The target is a BTB domain-containing protein from the bony vertebrates (Euteleostomi). Its site is largely helical, with a hydrophobic patch from the early part of the chain and a group of aromatic and acidic residues from further along.

Target sequence: MDDASASAGYSHRHMERKMSAMACTVFNELRLEGKLCDVIIKVNGCEFNAHKNILCSCSSYFRALFTSSWNNSEKRVYNIPGITPDMMKLIIEYAYTRTVPITVDNVERLLVAADQFNVMGIVRACSDFMKCQLCLENCIGICKFTEYYYCPELRQAAYMFILHNFEEMVKASTEFLELSVNEFKDIIEKDELNVKQEDAVFEAILKWIGHDPPNRKQHMAVLLPKVSPFANTWSCCASSSVLWFSLMMKGDLKGDLGSTSMLCSKGRVSKLLCGET

Starting design, a minibinder of 92 residues: MFRFRHSDEELELLRQMRQALRQFQEAEGNVDRRRELFSRLQDLYRAAARFSDGDDDFDDDFFDFFNFEYNEDNDDFIYIIFAYVLARLRRR

Predicted complex (target, then binder):
């Protein structure tokens, strides 16, 4: 009978959840009372009593540290470098309570600490928190963070946010101006780039170059012709003399471009853009 | 707003160490490849010494194991080396 079988399955899951919740509570009480502890974690002079097996349950680092064939099984005190006591306290409390307080003020430090000790539950929770914090002002910074701290879902979310909000992000973000040429090129090459017209891409290129013209003006040839077919720039040239005036007001990208740019509203810019590059 | 305070060289070490760890995890069953990657993380640990505050991290209780030759019985040491490379890079 399917109802009896489903009822038995429900009863087993309820019993397992109840025992698991009781075990977590009891283990944490034992830790706080200093009972049955077999390890002292020392961080910058602060000492934390704990149970090795509980720390192993959430961290491949602690598992390696405590079960290594080279480790003296009787060793009780471990000096742990590269972390602050407040972060280690949060990691230890997570191991016993399965939760950790994540805030805008601690999320970066907590993720970095958890990543150091391969506490992937905390890394994932911090990653999810940062994903919820994505906005025009921080999306580039978050995306760059994920190059160095492996968070593939966060990286995908940040990258898609950049692509889908490109025009608004260029206007709102100061971090846009800090992109490398390769990072910027990678963004504007994507098929998912959400722009109404390709002249928005051209305007973004001019803004980016305009932030540091002596070091960036040589990149115009790399960014412009390889990303957008000039078919779309025909529409830009007919309607977009403001872009060329912005370039000319900076007095910069191609020394002789001023005369050609002054003729942009007359439709001659497309010949220059389609030229030798 | 997240902001990196690491030099370009520090950031490259971070990238290399994460790549080496991921490749080590993916190389299950390939002892020669894992030996190579283990040694690479040991080298990254030594390279990271220049970013310490002048401390000699070699005095840490576990560092003597970083000169240990890789074998299949010490696969888990990769996580200890990884943590110590990060400790040296001092993320802020």
């Amino acid at each position: 009978m399917d109802d009896a079988s489903a009822s038995a399955g429900y009863s087993h899951r309820h019993m397992e959840r109840k025992m698991s919740a009781m075990a977590c509570t009891v283990f944490n009480e034992l830790r706080l009372e200093g009972k049955l502890c077999d390890v002292i974690i020392k961080v910058n002079g602060c000492e934390f009593n704990a149970h090795k097996n509980i720390l192993c349950s959430c961290s491949s680092y602690f598992r390696a540290l405590f079960t290594s064939s080279w480790n003296n099984s009787e060793k009780r005190v471990y000096n742990i470098p590269g972390i602050t006591p407040d972060m280690m306290k949060l990691i230890i409390e997570y191991a016993y309570t399965r939760t950790v307080p994540i805030t805008v003020d601690n999320v970066e430090r907590l993720l970095v600490a958890a990543d150091q000790f391969n506490v992937m539950g905390i890394v994932r929770a911090c990653s999810d928190f940062m994903k919820c914090q994505l906005c025009l002002e921080n999306c580039i910074g978050i995306c760059k963070f994920t190059e160095y701290y492996y968070c593939p879902e966060l990286r995908q979310a940040a990258y898609m946010f950049i692509l889908h909000n490109f025009e608004e992000m260029v206007k709102a973000s100061t971090e846009f101006l800090e992109l490398s040429v390769n990072e910027f090129k990678d963004i504007i090459e994507k098929d998912e780039l959400n722009v109404k017209q390709e002249d928005a891409v051209f305007e973004a290129i001019l803004k980016w170059i305009g932030h540091d013209p002596p070091n960036r003006k040589q990149h115009m040839a790399v960014l412009l012709p390889k990303v957008s077919p000039f078919a779309n720039t025909w529409s830009c040239c007919a309607s977009s003399s403001v872009l060329w005036f912005s370039l000319m007001m900076k007095g910069d990208l191609k020394g002789d471009l001023g005369s050609t740019s002054m003729l942009c509203s007359k439709g001659r810019v497309s010949k220059l853009l389609c030229g030798e590059t | 707003m997240f902001r990196f305070r690491h030099s370009d060289e520090e950031l490259e070490l971070l990238r290399q160490m994460r790549q080496a760890l991921r490749q080590f995890q993916e190389a299950e069953g390939n002892v020669d490849r894992r030996r190579e990657l283990f040694s690479r993380l040991q080298d990254l640990y030594r390279a990271a010494a220049r970013f310490s505050d002048g401390d000699d991290d070699f005095d840490d209780d576990f560092f003597d194991f970083f000169n240990f030759e890789y074998n299949e019985d010490n696969d888990d040491f990769i996580y200890i080396i990884f943590a110590y490379v990060l400790a040296r890079l001092r993320r802020r």

The structures and outcomes described here are computed by a model and have not been checked by experiment.

At the start, the binder's fourth helix rests I80 on target Y61, A64 and L65, and F77 on target S68 and W70. In its first helix, R15 and R18 form salt bridges with target E147 and D115, respectively. Each step makes substitutions in the running best binder and is judged against it.

The first step makes four substitutions: F to L at position 2, D to E at position 57, F to Y at position 58 and L to Q at position 86. In predicted binding, the advantage goes to the variant. Binder L2 stays on target F145, trading E108 and G141 for Y149. Two previously idle loop positions reach target P81, Y58 resting on it and E57 grazing it. In the fourth helix, Q86 keeps the contact with target Q116 and adds a hydrogen bond to the V112 backbone, which a leucine side chain cannot make. Any of these could contribute, and all four substitutions carry forward.

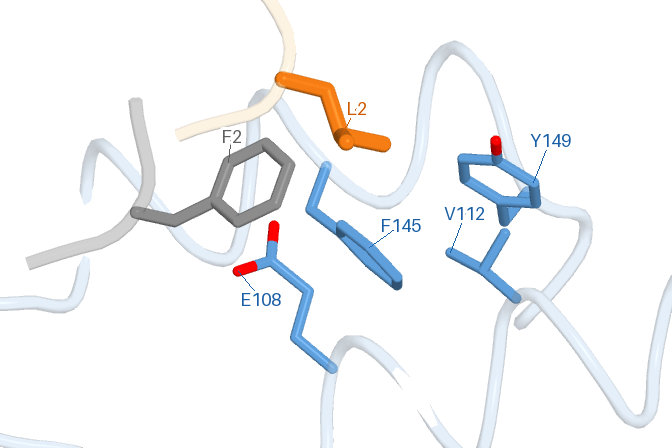
F to L at position 2, with the old binder laid onto the new pose, the old side chain gray, the new one orange, and target E108, V112, F145 and Y149 blue. Each close-up shows one of several predicted models, with close polar atoms joined by dashes; the description keeps to bonds found in a majority of the models.

Next comes R to A at position 90, in the fourth helix. Honestly, this mutant looks like an improvement in the model. The arginine lies against target V112 and hydrogen bonds to Q116 and the G82 backbone, whereas alanine only brushes G82. Binder Q86 also loses its hydrogen bond. These losses do not explain the gain, but A90 joins the running best.

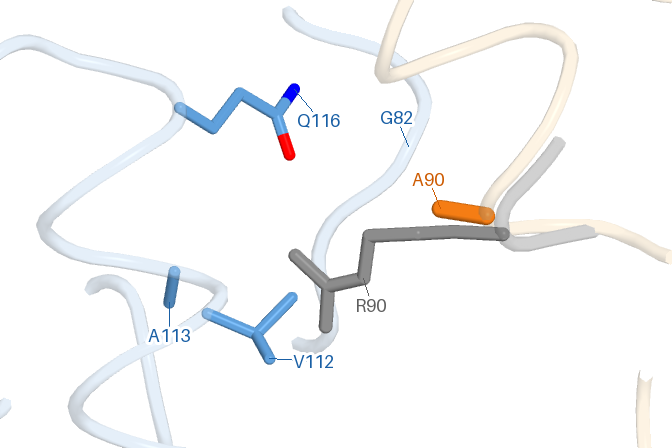
R to A at position 90, with target G82, V112, A113 and Q116.

From what the model says, R to M at position 18 likely diminishes binding. From the first helix, the arginine pairs with target D115, hydrogen bonds to the Y148 backbone and leans on Y149. Uncharged methionine keeps none of this, and the binder shifts. New contacts elsewhere apparently fail to replace that polar anchor, so R18 stays.

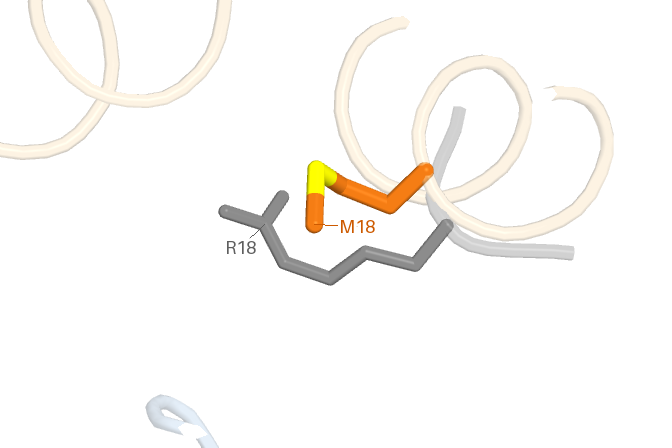
R to M at position 18, with the old binder laid onto the new pose.

Now set R to P at position 3, L to F at position 11, E to D at position 57 and A to P at position 83 against the running best. The predicted advantage goes to the running best, by a wide margin. Binder P83 adds target F117 to its Y61 and Q116 contacts, and F11 still meets target Y148, but binder R15 loses its salt bridge. Proline lacks the backbone hydrogen that a helix relies on, so strain in the fourth helix is a plausible cause, though not an isolated one.

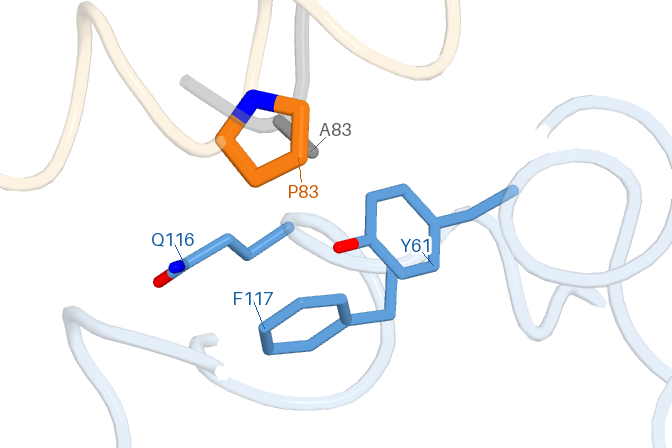
A to P at position 83, with target Y61, Q116 and F117.

The next step combines L to N at position 2, R to D at position 15, F to Q at position 77 and A to E at position 87. This mutant looks like a long step backward, and the model cannot place it reliably. In the running best, binder L2, F77 and A87 cover target F145, W70 and P81, respectively. Making them polar, while putting an acid opposite target E147, probably undermines several parts of the interface at once.

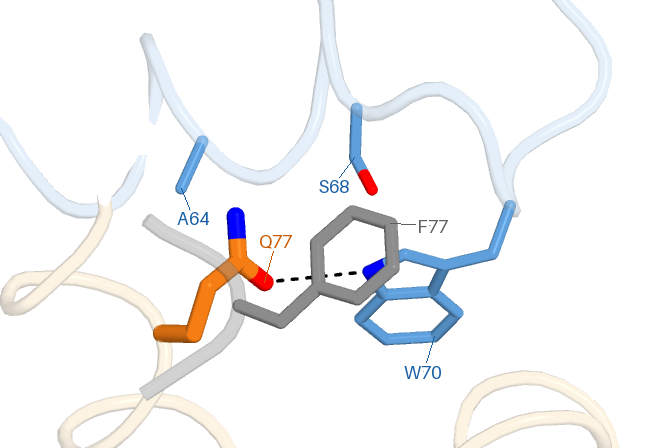
F to Q at position 77, with target A64, S68 and W70.

By the model's account, L to M at position 11, R to D at position 18, F to A at position 82 and Q to R at position 86 together likely weaken binding greatly. Binder D18 gives up the arginine's contacts and merely skims target Y150, and the salt bridge from binder R15 disappears. Binder R86 now pairs with target D115, which suggests that supplying this charge from another helix is not enough to offset the losses.

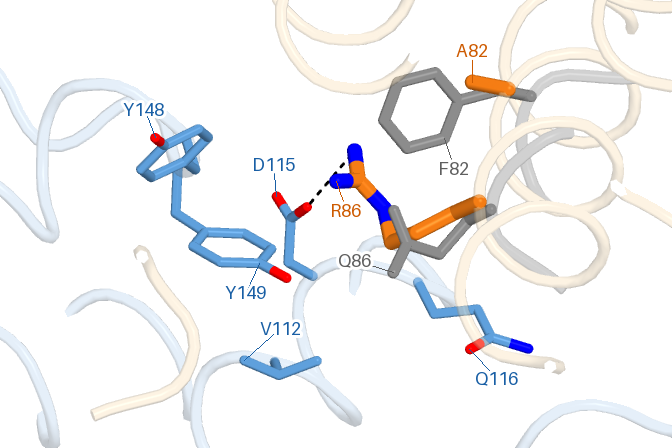
Q to R at position 86 and F to A at position 82, with target V112, D115, Q116, Y148 and Y149.

Compare F to M at position 65, F to W at position 77, A to L at position 87 and A to V at position 90 with the running best. Predicted binding strongly favors the running best. In the third helix, M65 lets go of target W70, which the phenylalanine rests against. Binder W77 and L87 keep their predecessors' partners, and V90 reaches target Y149. The lost aromatic pairing may matter, but the contacts do not readily explain so large a drop.

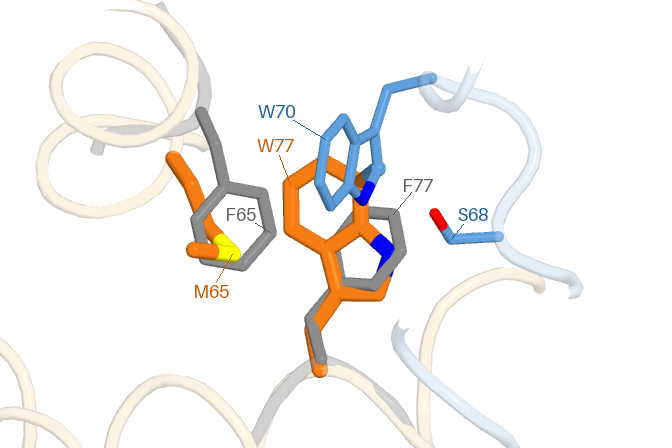
F to W at position 77 and F to M at position 65, with target S68 and W70.

Another step makes E to D at position 57, Y to T at position 58, D to I at position 76 and Q to E at position 86. Honestly, the prediction looks like a major setback. The model finds no dependable pose, so the new contacts are unknown. In the running best, Y58, D76 and Q86 touch target P81, A64 and Q116, respectively. Removing the tyrosine ring and placing an acid near target D115 are both possible causes.

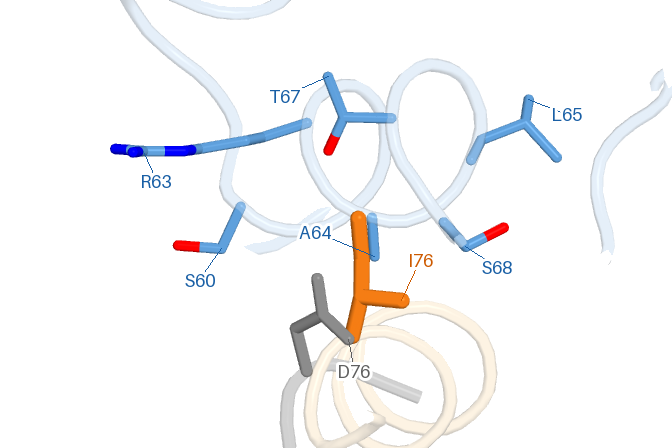
D to I at position 76, with the variant laid onto the earlier design's pose beside target S60, R63, A64, L65, T67 and S68.

From what the model says, A to G at position 83 likely reduces binding. The alanine's methyl group sits against target Y61 and Q116, which glycine hardly reaches. Glycine also tends to loosen a helix, so the cost may lie in both packing and the stability of the fourth helix.

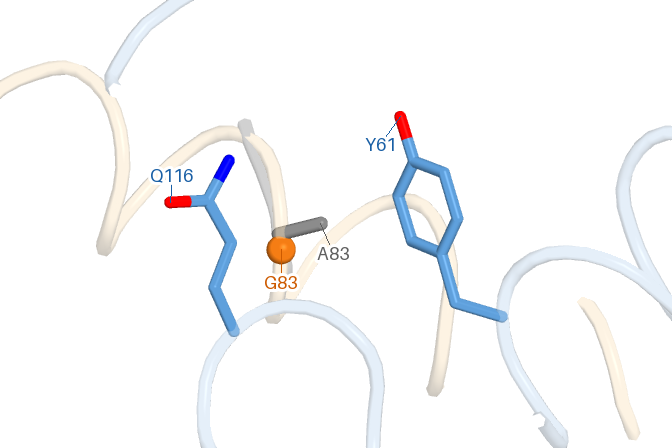
A to G at position 83, with target Y61 and Q116.

Take R to Y at position 3, L to M at position 11, F to I at position 77 and A to S at position 90. In modelled binding, the advantage lies with the running best. Binder Y3 removes a positive charge from beside target K144, but also gives up the packing there. Binder I77 holds target W70 and loses S68, while M11 and S90 change little. A branched side chain may cover this patch less well than a flat ring, though its effect is not separated from the others.

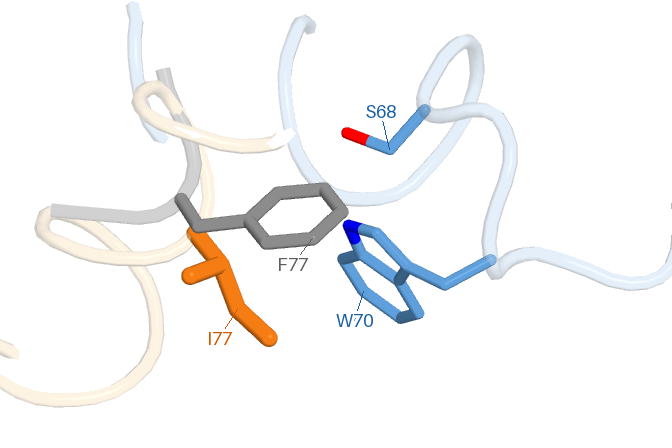
F to I at position 77, with target S68 and W70.

The mutant with Y to V at position 84 looks like a step backward in the model. Tyrosine extends from the fourth helix to target P81, and the shorter valine makes no lasting contact. Aromatic rings stack well on proline, so losing that pairing is the likely cost, despite a new hydrogen bond from binder D59 to target N79.

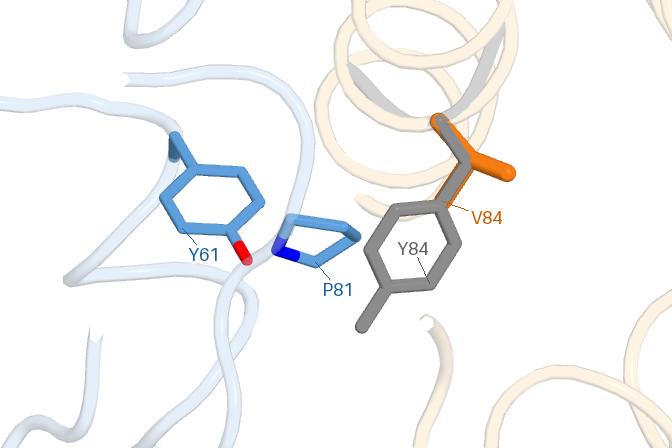
Y to V at position 84, with target Y61 and P81.

According to the model, L to I at position 41 likely diminishes binding. Neither side chain holds a contact with the target from this spot in the second helix. Elsewhere, binder F77 leaves target S68, while binder F82 and Q86 pick up target D115. The contacts give no clear explanation, and the effect may pass through the binder's own packing.

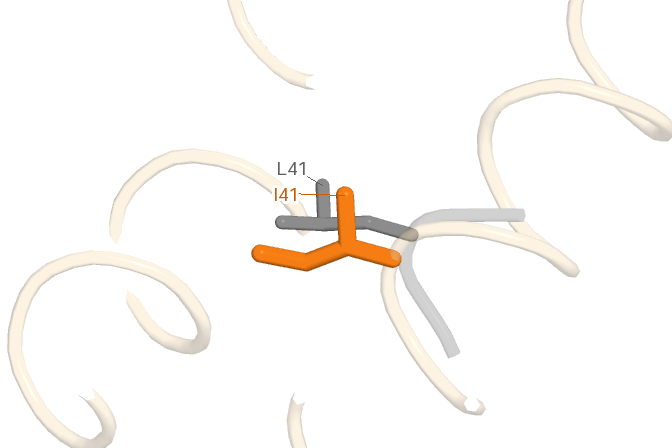
L to I at position 41 of the binder.

Now weigh R to F at position 18, D to Y at position 59, F to L at position 77 and A to Q at position 87. The running best has a large predicted advantage. Binder F18 rests on target Y148 but cannot pair with D115, and the loop substitution at 59 removes a salt bridge to target K75. The binder moves, its R15 loses the bridge to target E147, and its L77 misses target S68. The loss of charge pairing plausibly accounts for much of the decline.

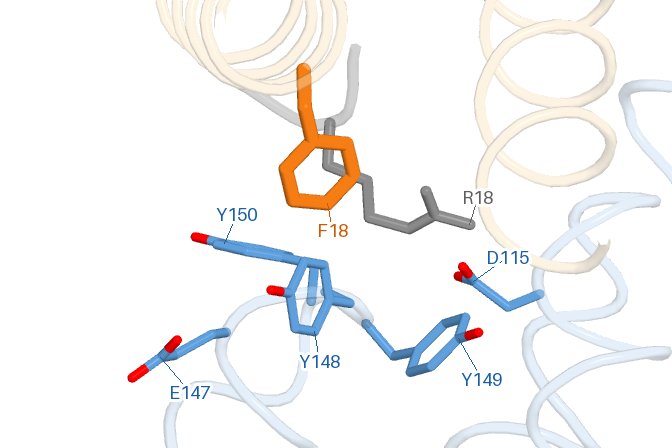
R to F at position 18, with target D115, E147, Y148, Y149 and Y150.

Honestly, the mutant with L to M at position 14 looks like a wash in the model. In the first helix, leucine only grazes target Y148 and Y149, while methionine settles on Y149. Binder D59 gains a hydrogen bond to target N79, but binder R15 loses its salt bridge. These changes may cancel, and the running best keeps L14.

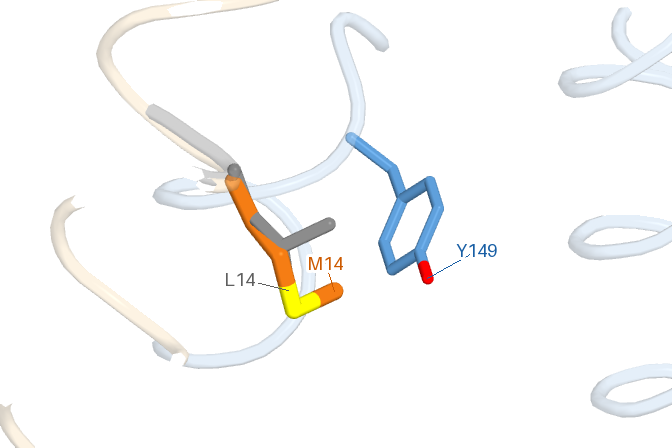
L to M at position 14, with target Y149.

From what the model says, R to V at position 15, D to Y at position 56, F to Y at position 77 and I to Y at position 80 likely diminish binding sharply. Binder V15 still touches target Y148, without the arginine's salt bridge or hydrogen bond. Binder Y80 keeps target L65 but trades Y61 and A64 for W70. Binder Y77 loses target S68, and binder Y56 finds no partner. The pose changes, perhaps because tyrosine is too bulky for the isoleucine's place.

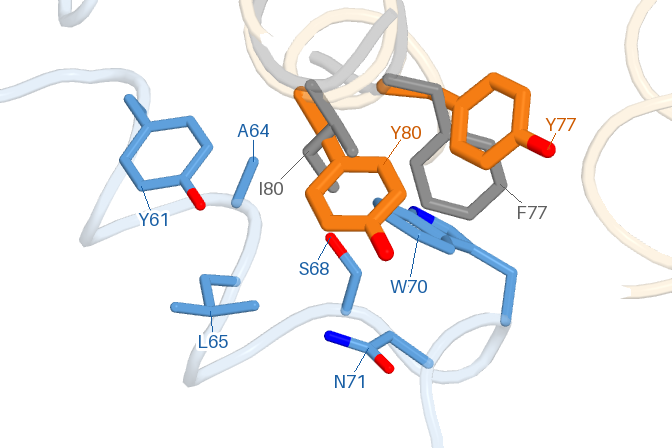
I to Y at position 80 and F to Y at position 77, with target Y61, A64, L65, S68, W70 and N71.

Set L to K at position 2, L to H at position 11, Y to R at position 58 and A to P at position 87 against the running best. The computed advantage goes heavily to the running best. The newly charged K2 and R58 lose target F145 and P81, respectively, while H11 stays on target Y148. With the binder repositioned, its P87 meets target G82 and Q116 instead of P81. Lost hydrophobic packing and a proline in the fourth helix could both contribute.

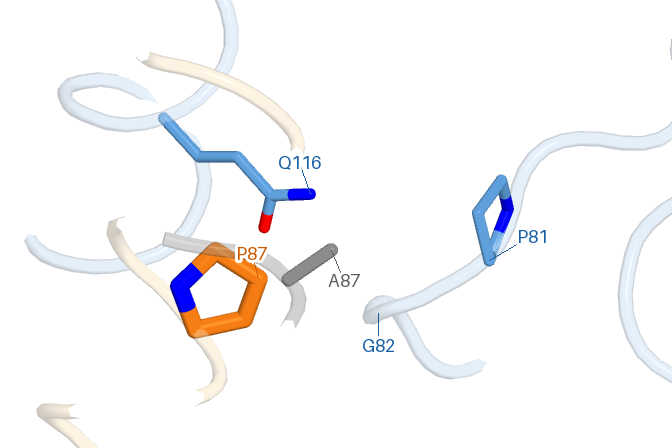
A to P at position 87, with target P81, G82 and Q116.

The mutant with E to Q at position 57 looks like a wash in the prediction. Neither side chain engages the target steadily from this loop, so the charge here seems to matter little. Binder M1 gains a contact with target G141 to no evident benefit, and E57 stays.

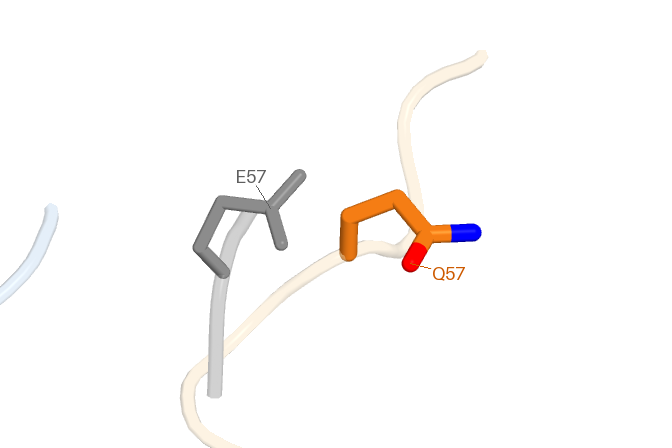
E to Q at position 57, with the old binder laid onto the new pose.

The overall best design comes from the second step and carries L2, E57, Y58, Q86 and A90. It is predicted to bind far better than the starting design, with a confidently modelled interface.

Final sequence: MLRFRHSDEELELLRQMRQALRQFQEAEGNVDRRRELFSRLQDLYRAAARFSDGDDEYDDDFFDFFNFEYNEDNDDFIYIIFAYVQARLARR

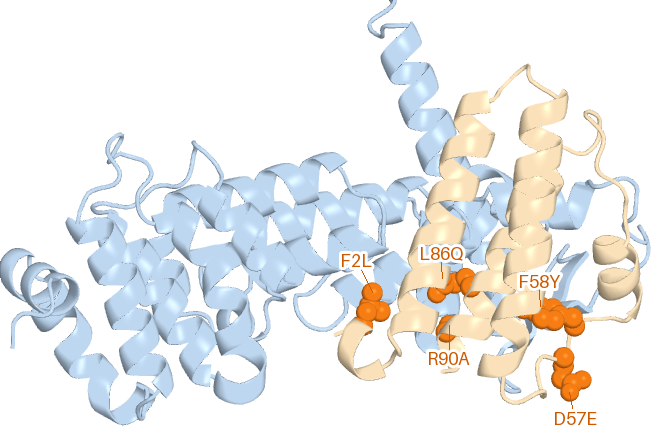
The whole final complex, with the target pale blue, the binder pale orange and the side chains that differ from the start as orange spheres.

Against this target, the predictions favor a binder that combines charge pairing with close packing. The first helix does best with arginine at 18, facing target D115, and probably at 15, facing target E147. The fourth helix favors alanine at 83 against target Y61 and Q116, tyrosine at 84 on target P81, and alanine over arginine at 90. Away from the interface, leucine is preferred to isoleucine at 41.

Less certainly, because these positions change only in groups, the predictions favor phenylalanines at 65 and 77 around target W70, isoleucine at 80 on the hydrophobic patch, leucine at 2, tyrosine at 58, aspartate at 59 and glutamine at 86. They argue against prolines in the fourth helix, acids facing the target's acids, and charged or strongly polar side chains where the binder covers the target's rings.